# Reading an interface one substitution at a time: a minibinder on a cupin domain

The target is a cupin domain-containing protein from Actinomycetes; the stretch shown may be one domain of it.

Target sequence: MRGDVVVSPSGDEIVLADVGQVVLHDDALVRVWDVALEPGETHPWHLHHNPYVVLSIAGSAGRMDWLDGSEPRFLSEYRGGAVYRPVSPVHRLTNIGKSFYRNRLVELKDLGEHRTEPLDVGPGARSVEGEPAEPLPDGRVPVLLHDHVGVWTVTGGEVDLSGPHVLAALDSDEVRLHPGGPCVLAGEWFVVELRYPTAF

Starting binder, a minibinder of 86 residues: GYKYIDAHVKVNKDGEVESFEKEKSDEDSSKSQKNKLTLEYDDGIEKTFTFTKDYGELEIYYSGDDDVDDEEILLVIKIIKEYIKL

Modelled complex:
Amino acid sequence: MRGDVVVSPSGDEIVLADVGQVVLHDDALVRVWDVALEPGETHPWHLHHNPYVVLSIAGSAGRMDWLDGSEPRFLSEYRGGAVYRPVSPVHRLTNIGKSFYRNRLVELKDLGEHRTEPLDVGPGARSVEGEPAEPLPDGRVPVLLHDHVGVWTVTGGEVDLSGPHVLAALDSDEVRLHPGGPCVLAGEWFVVELRYPTAF
Amino acid sequence: GYKYIDAHVKVNKDGEVESFEKEKSDEDSSKSQKNKLTLEYDDGIEKTFTFTKDYGELEIYYSGDDDVDDEEILLVIKIIKEYIKL
């Protein structure tokens, strides 16, 4: 949690940061953060106490360091991609690429902080750049499909959504929770279906 | 199936690819269960990275004894995307 002090294996005291930089949306179901990193910048040590979805706005190469000293994990993200991740040990993320990095980080409260113990989501899931995808009849293009969440993109149009969805624009900071039913989207949007039982 | 990529790349001092060889194995051996990319430099140093393609995320790992910096990781990513065509 932000402000908590943890001790590294070498005995250093580390003050934890938030999982993101700016809160774009916070309600009973989700908290959505903006995360933006220039080349060489690091989002400092933080702890994910909720399973979460990362929605990539601007991709770059990343190095993930682990406080416990485990080997770094390197990753390559791309605009329009998505990742679904379990709760994670304390880590930090550095933009090691040459381009600007930006994502929207969606915390799933009913899978974490609203539970006695976070739901075991296994390895999660992620999209693959360049993987073929068949659009739905209403124009939604699949990005990442999992039993707990579904992620699509929509480029303009009307969709009729079943149950609660997080809507996050790719070209602006607009984020909202849609409870279900028809909606009209202008421009390019991530559409995130919450497929798990919620406290409705 | 049983297909794993084992790529070998020679790189000059400017970070340019001089040659590229790629093998796919139809037969699973215990040491071939991960995708591999070996970078060979002009001085004969070789660094072998493992990466996952089959899990949907490009994840890259190095467990060798040599130092690896961020620029080498960027080169590995570039080679995987442009030559292996992940």
């Amino acid at each position: 949690m932000r402000g908590d002090v943890v001790v590294s294996p070498s005995g250093d005291e580390i003050v934890l940061a938030d999982v993101g930089q700016v809160v774009l949306h916070d309600d009973a179901l989700v908290r959505v953060w903006d995360v933006a990193l220039e080349p060489g910048e690091t989002h400092p040590w933080h702890l994910h106490h909720n399973p979460y979805v990362v929605l990539s706005i601007a991709g770059s190469a990343g190095r993930m360091d682990w406080l416990d000293g485990s080997e770094p994990r390197f990753l390559s993200e791309y605009r329009g991609g998505a990742v679904y991740r379990p709760v994670s040990p304390v880590h930090r993320l550095t933009n090691i690429g040459k381009s600007f990095y930006r994502n929207r980080l969606v915390e799933l409260k009913d899978l974490g902080e609203h539970r006695t113990e976070p739901l075991d989501v296994g390895p999660g899931a992620r999209s693959v750049e360049g993987e073929p995808a068949e659009p739905l009849p209403d124009g939604r293009v699949p990005v990442l499909l999992h039993d707990h969440v579904g992620v699509w993109t929509v480029t303009g149009g009307e969709v009729d959504l079943s149950g609660p969805h997080v809507l996050a624009a790719l070209d602006s900071d607009e984020v909202r929770l849609h409870p279900g039913g028809p909606c009209v989207l202008a421009g390019e949007w991530f559409v995130v279906e919450l497929r798990y039982p919620t406290a409705f | 199936g049983y297909k794993y990529i084992d790529a070998h790349v020679k790189v000059n001092k400017d970070g340019e690819v001089e040659s590229f060889e790629k093998e796919k194995s139809d037969e699973d051996s215990s040491k071939s269960q991960k995708n591999k990319l070996t970078l060979e430099y002009d001085d004969g140093i070789e660094k072998t990275f493992t990466f996952t393609k089959d899990y949907g995320e490009l994840e890259i790992y190095y467990s060798g004894d040599d130092d690896v910096d961020d620029e080498e990781i960027l080169l590995v990513i570039k080679i995987i995307k442009e030559y292996i065509k992940l």

Every structure, contact and binding outcome described here was produced by a structure prediction model, and none was measured.

## The helix across target R63, S76 and the 96–98 loop

The first step joined two substitutions on the binder's helix, D70Y + K81L, and the result was inferior by the score to the starting design, which remained the incumbent. Binder D70 had formed a salt bridge with target R63 and packed on target I96, while binder K81 had hydrogen-bonded to target S76. The model found no dependable placement for either new side chain. A likely reason is that both changes gave up polar partners, though the pair cannot be separated here.

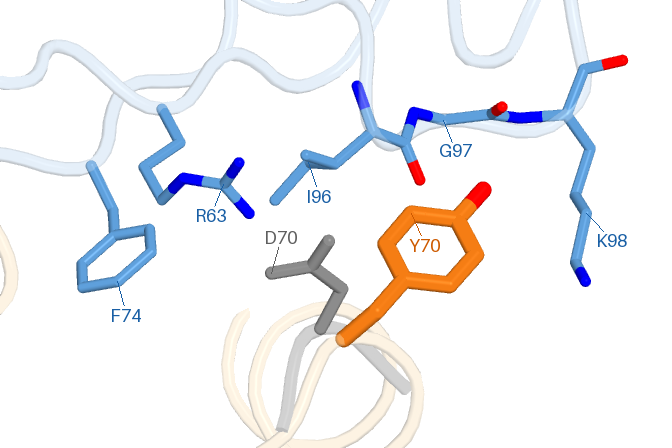
Close-up of D70Y, laid onto the earlier design's pose, with the old side chain in gray, the new one in orange and target residues R63, F74, I96, G97 and K98 in blue. Dashes in these pictures mark polar contacts in a single prediction; only those that persist from model to model count as bonds in the text.

The next step was L74F, one helical turn along from D70. The calculation disfavored it, and the incumbent stayed. Leucine 74 had packed on target I96 and G97; the phenylalanine could not be placed with confidence. The larger, flat ring may simply suit this spot less well than leucine.

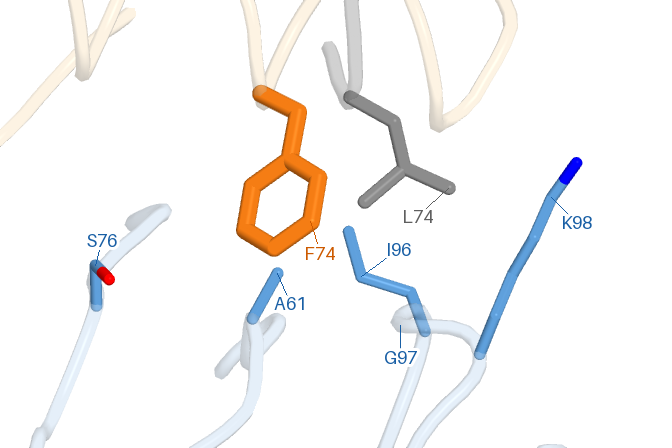
Close-up of L74F beside target residues A61, S76, I96, G97 and K98.

L74W + I77M followed, changing two neighboring helix positions together. By the model, this variant was less likely to bind, so neither substitution was kept. L74 had its contacts with target I96 and G97, and I77 packed on target S76; neither replacement gave a trustworthy set of contacts. Tryptophan's bulk is a plausible cause, but methionine changed at the same time, and the blame cannot be divided.

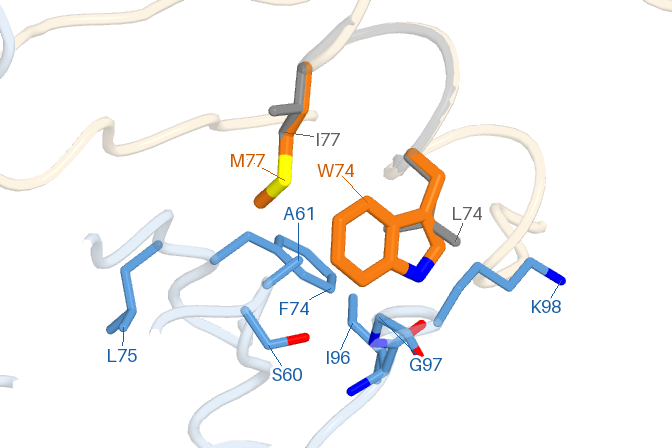
Close-up of L74W + I77M, laid onto the earlier design's pose, near target residues S60, A61, F74, L75, I96, G97 and K98.

D70I then tested position 70 alone. The modelled interface deteriorated, and D70 was retained. Isoleucine could in principle still pack against target I96, but it has no charge to offer target R63, and its placement was uncertain. The loss of that charge pairing probably accounts for the result.

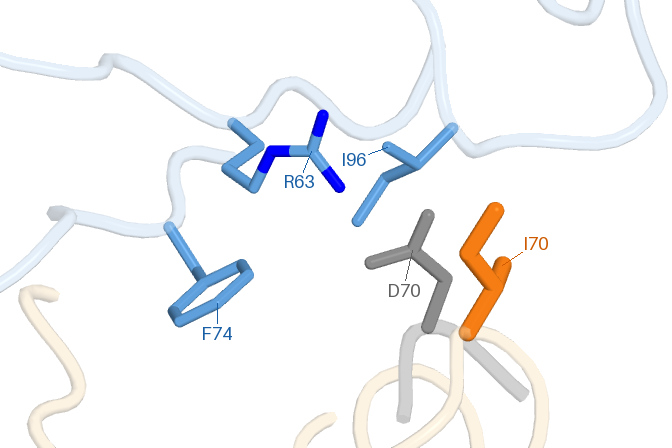
Close-up of D70I with target residues R63, F74 and I96.

## Outlying positions, the central helix and strand 5

S29T + L86N altered a loop residue and the last residue of the chain. The pair was superior by the score, and both substitutions were carried into a new incumbent. None of the four side chains, old or new, held a steady contact with the target. The contacts therefore do not explain the gain, and it cannot be assigned to either change.

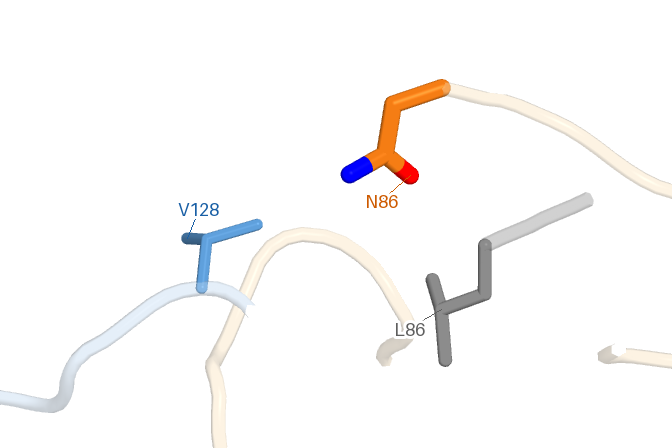
Close-up of L86N, with the old binder laid onto the new pose, near target residue V128.

I77L came next, on the helix face above target S76. The variant was less likely to bind, by the model, and I77 stayed. Isoleucine had packed on target S76, whereas leucine made only marginal contact with target A61, L75 and S76. The two side chains are equal in size and greasiness, so the difference presumably lies in where they branch.

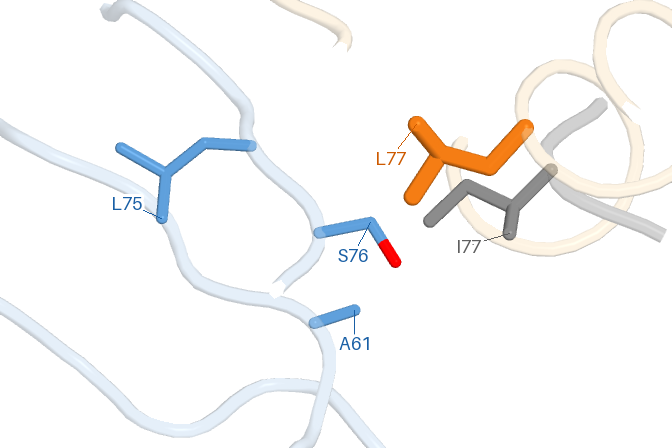
Close-up of I77L with target residues A61, L75 and S76.

I60V trimmed a single carbon from a residue in strand 5 of the binder. The calculation disfavored it strongly, and the incumbent was unchanged. The contact seen at I60 was a hydrogen bond between its backbone and that of target F74, which valine should in principle be able to make. No confident arrangement emerged for the valine, and the contacts do not account for so large a loss.

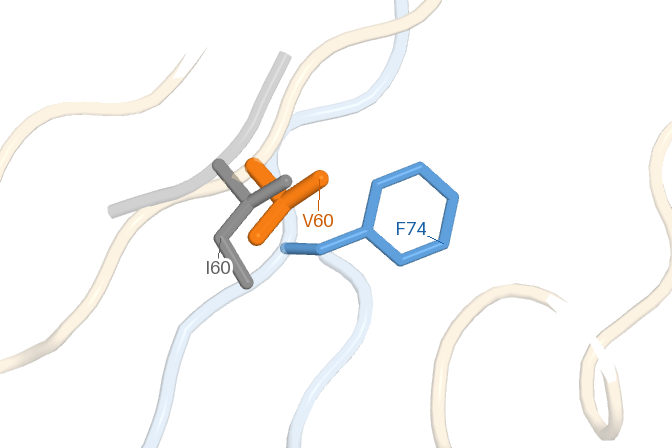
Close-up of I60V beside target residue F74.

I77Q returned to the helix and replaced a hydrocarbon side chain with a polar amide. The modelled interface deteriorated greatly, and I77 was kept once more. The packing on target S76 had no reliable successor. Glutamine's polarity is the likeliest handicap at a position that had contributed through packing.

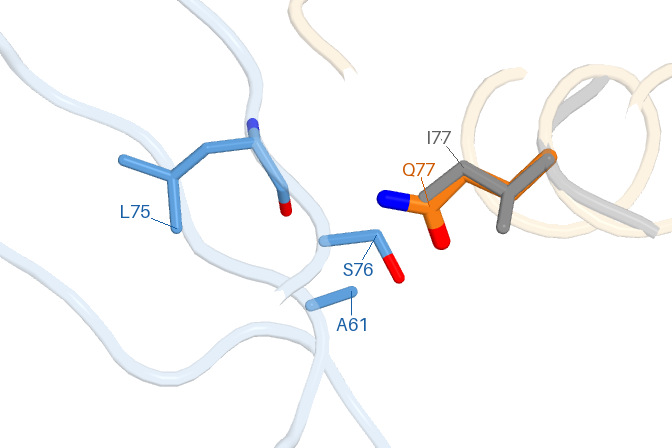
Close-up of I77Q, laid onto the earlier design's pose, near target residues A61, L75 and S76.

## The loop and strand facing the target's arginines

T52E placed an acid in the loop that leads toward strand 5. It was favored by the calculation and became part of the new incumbent. Threonine 52 had no steady contact with the target; glutamate formed a salt bridge with target R126. Elsewhere, binder Y61 gained a hydrogen bond to target R73. The new pairing of opposite charges is a reasonable explanation for the improvement.

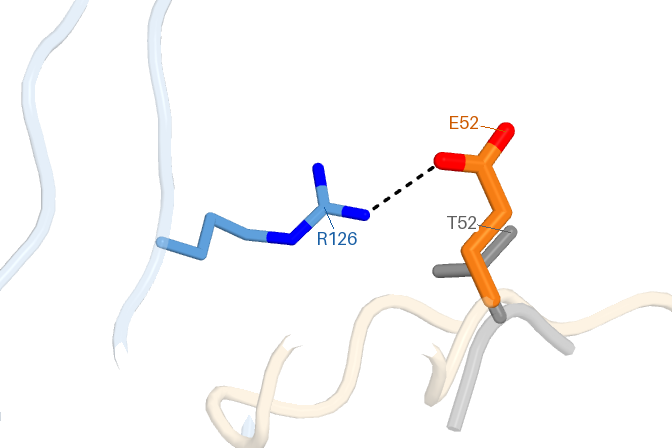
Close-up of T52E and target residue R126.

Y55D + E57D changed two residues in the same loop. The double variant was far inferior by the score, and the incumbent held. Y55 had packed on target R126; D55 had only a backbone-to-backbone hydrogen bond with it. At 57, the shorter acid kept its salt bridge with target R85 and its uncomfortable closeness to the like-charged target E77, but lost its packing on target E77 and V83. Contacts made by binder E52, L58 and Y61 vanished too. Smaller side chains may have cost packing, but the two effects cannot be told apart.

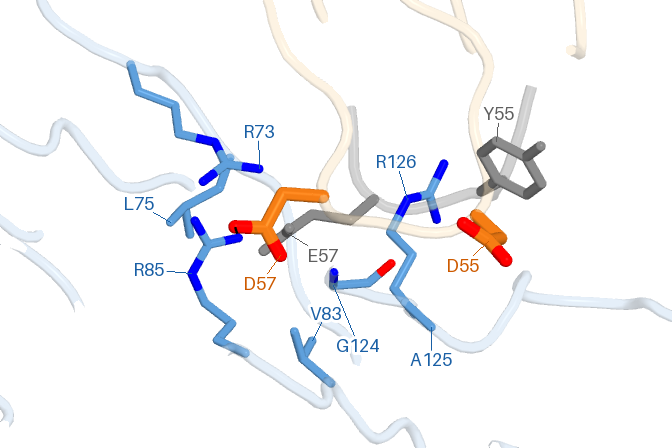
Close-up of Y55D + E57D, with the old binder laid onto the new pose, near target residues R73, L75, V83, R85, G124, A125 and R126.

E59V removed the charge from a strand 5 residue surrounded by arginines. By the model, the variant was less likely to bind, and E59 remained. The glutamate had formed salt bridges with target R73, R85 and R126 and packed on R73 and L75. Valine kept only the packing on R73. Binder S63 gained packing on target E71, while Y61 lost its hydrogen bond to R73. The missing negative charge is the probable reason.

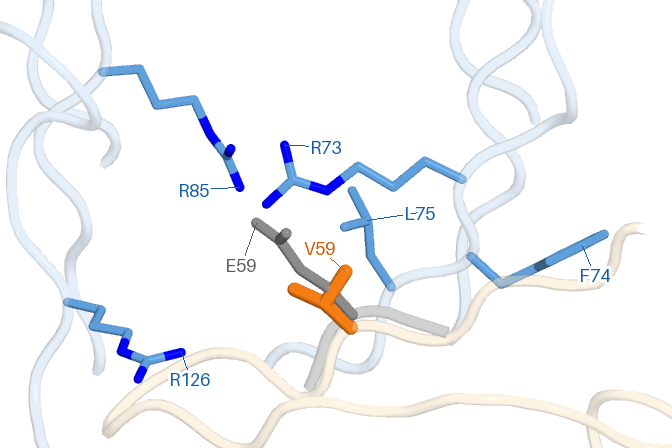
Close-up of E59V among target residues R73, F74, L75, R85 and R126.

E59F put a large aromatic ring at the same position. The modelled interface deteriorated badly, and the glutamate was again retained. None of its salt bridges or packing contacts had a confident replacement. Like valine, phenylalanine carries no charge to answer the arginines, which probably explains at least part of the loss.

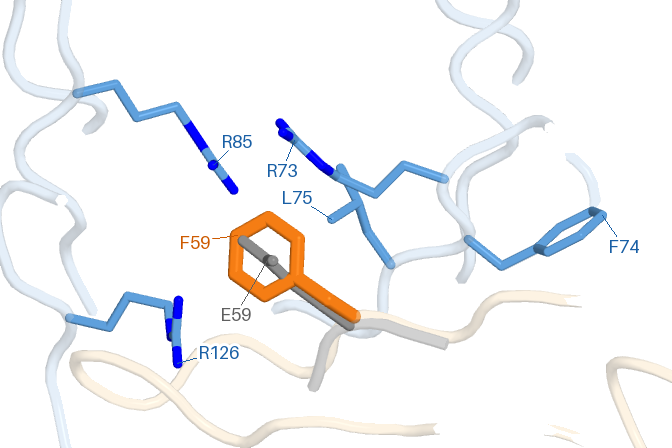
Close-up of E59F, laid onto the earlier design's pose, among target residues R73, F74, L75, R85 and R126.

## The 54–57 loop and its neighbors

E57Q exchanged an acid for its neutral amide counterpart, almost identical in size. It was strongly favored by the calculation and was carried forward in a new incumbent. Glutamate 57 had a salt bridge with target R85 but also sat close to target E77, another negative charge. Glutamine gave up the salt bridge, kept the packing on target E77 and V83, and hydrogen-bonded to target S56 and to the backbone of target Y78. Relief from the repulsion by E77 likely contributed.

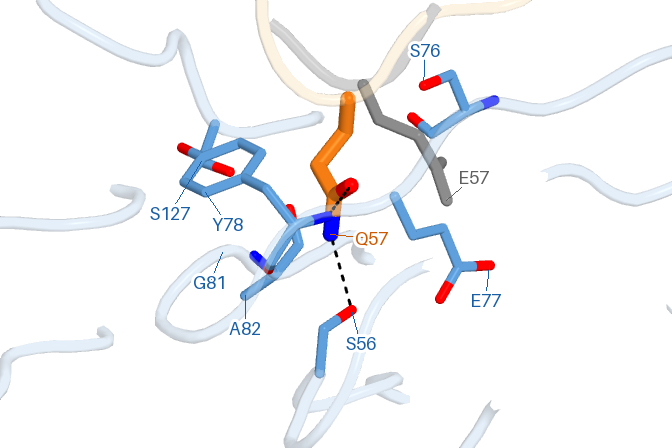
Close-up of E57Q with target residues S56, S76, E77, Y78, G81, A82 and S127.

Y55F + Y61I removed two tyrosines, one in the loop and one in strand 5. The pair was far less likely to bind, by the model, and both tyrosines stayed. Position 55 looked much the same before and after, with slight contact to target V128. At 61, the tyrosine's hydrogen bond to target R73 and its packing there gave way to faint contact with target E71 and P72. That loss is the more visible one, although the pair was never split.

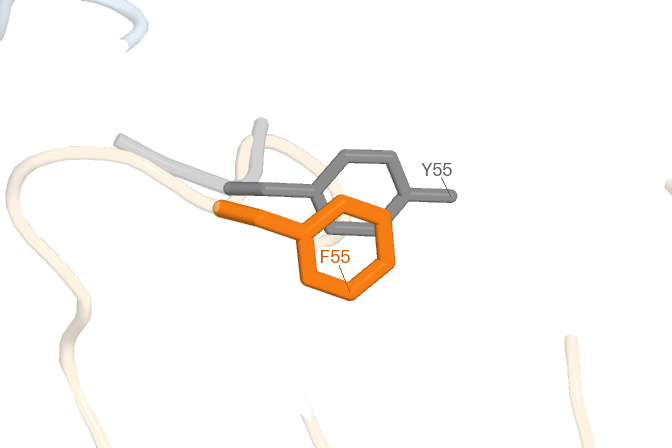
Close-up of Y55F, where no target residue lies close enough to be drawn.

D54T + K81D changed a loop residue and a helix residue together. The score left the pair level with the incumbent, which was kept. D54 had packed on target V128; T54 packed on target R126 and S127 instead. K81 had made slight contact with target S76, while D81 hydrogen-bonded to target Y78. One set of modest contacts seems to have replaced another.

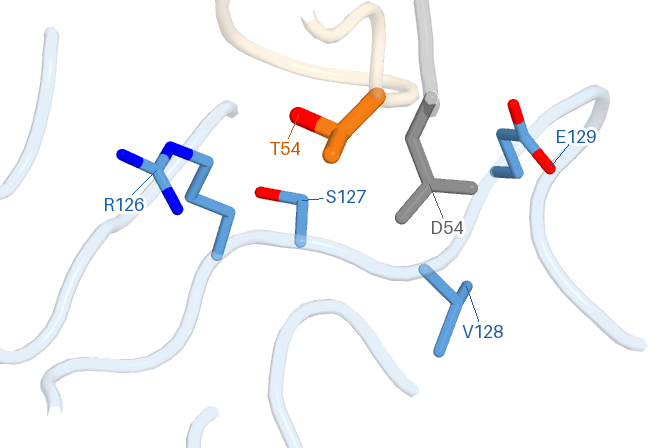
Close-up of D54T near target residues R126, S127, V128 and E129.

## The assembled interface

The best design overall is the starting binder with S29T, L86N, T52E and E57Q, and it was far superior to the start by the score.

Final design: GYKYIDAHVKVNKDGEVESFEKEKSDEDTSKSQKNKLTLEYDDGIEKTFTFEKDYGQLEIYYSGDDDVDDEEILLVIKIIKEYIKN

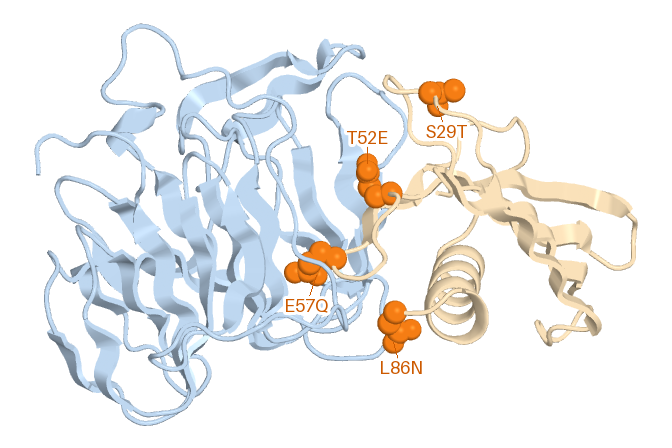
The whole final complex, with the target in pale blue, the binder in pale orange and the side chains that differ from the start as orange spheres.

## What this target wants from a binder

The predictions favor matching charge on the arginine side of the site. An acid at 59 suits target R73 and R85, since both uncharged replacements scored worse; an acid at 52 suits R126, and one at 70 suits R63. Near target E77 the preference reverses: position 57 does best with a neutral, hydrogen-bonding glutamine rather than glutamate.

On the helix, 77 favors isoleucine, with leucine and glutamine both inferior alone. Leucine is preferred over phenylalanine at 74, and tryptophan fared poorly there only alongside a second change. In strand 5, isoleucine at 60 matters for reasons the contacts leave open. Tyrosine at 61 looks valuable for its contact with R73, but that rests on a paired test.

What to avoid, then, is uncharged side chains opposite the arginines, negative charge beside E77, and added bulk at 74. Positions 54 and 81 appear more tolerant, at least for the pair that scored level, while the benefit of S29T + L86N remains unexplained.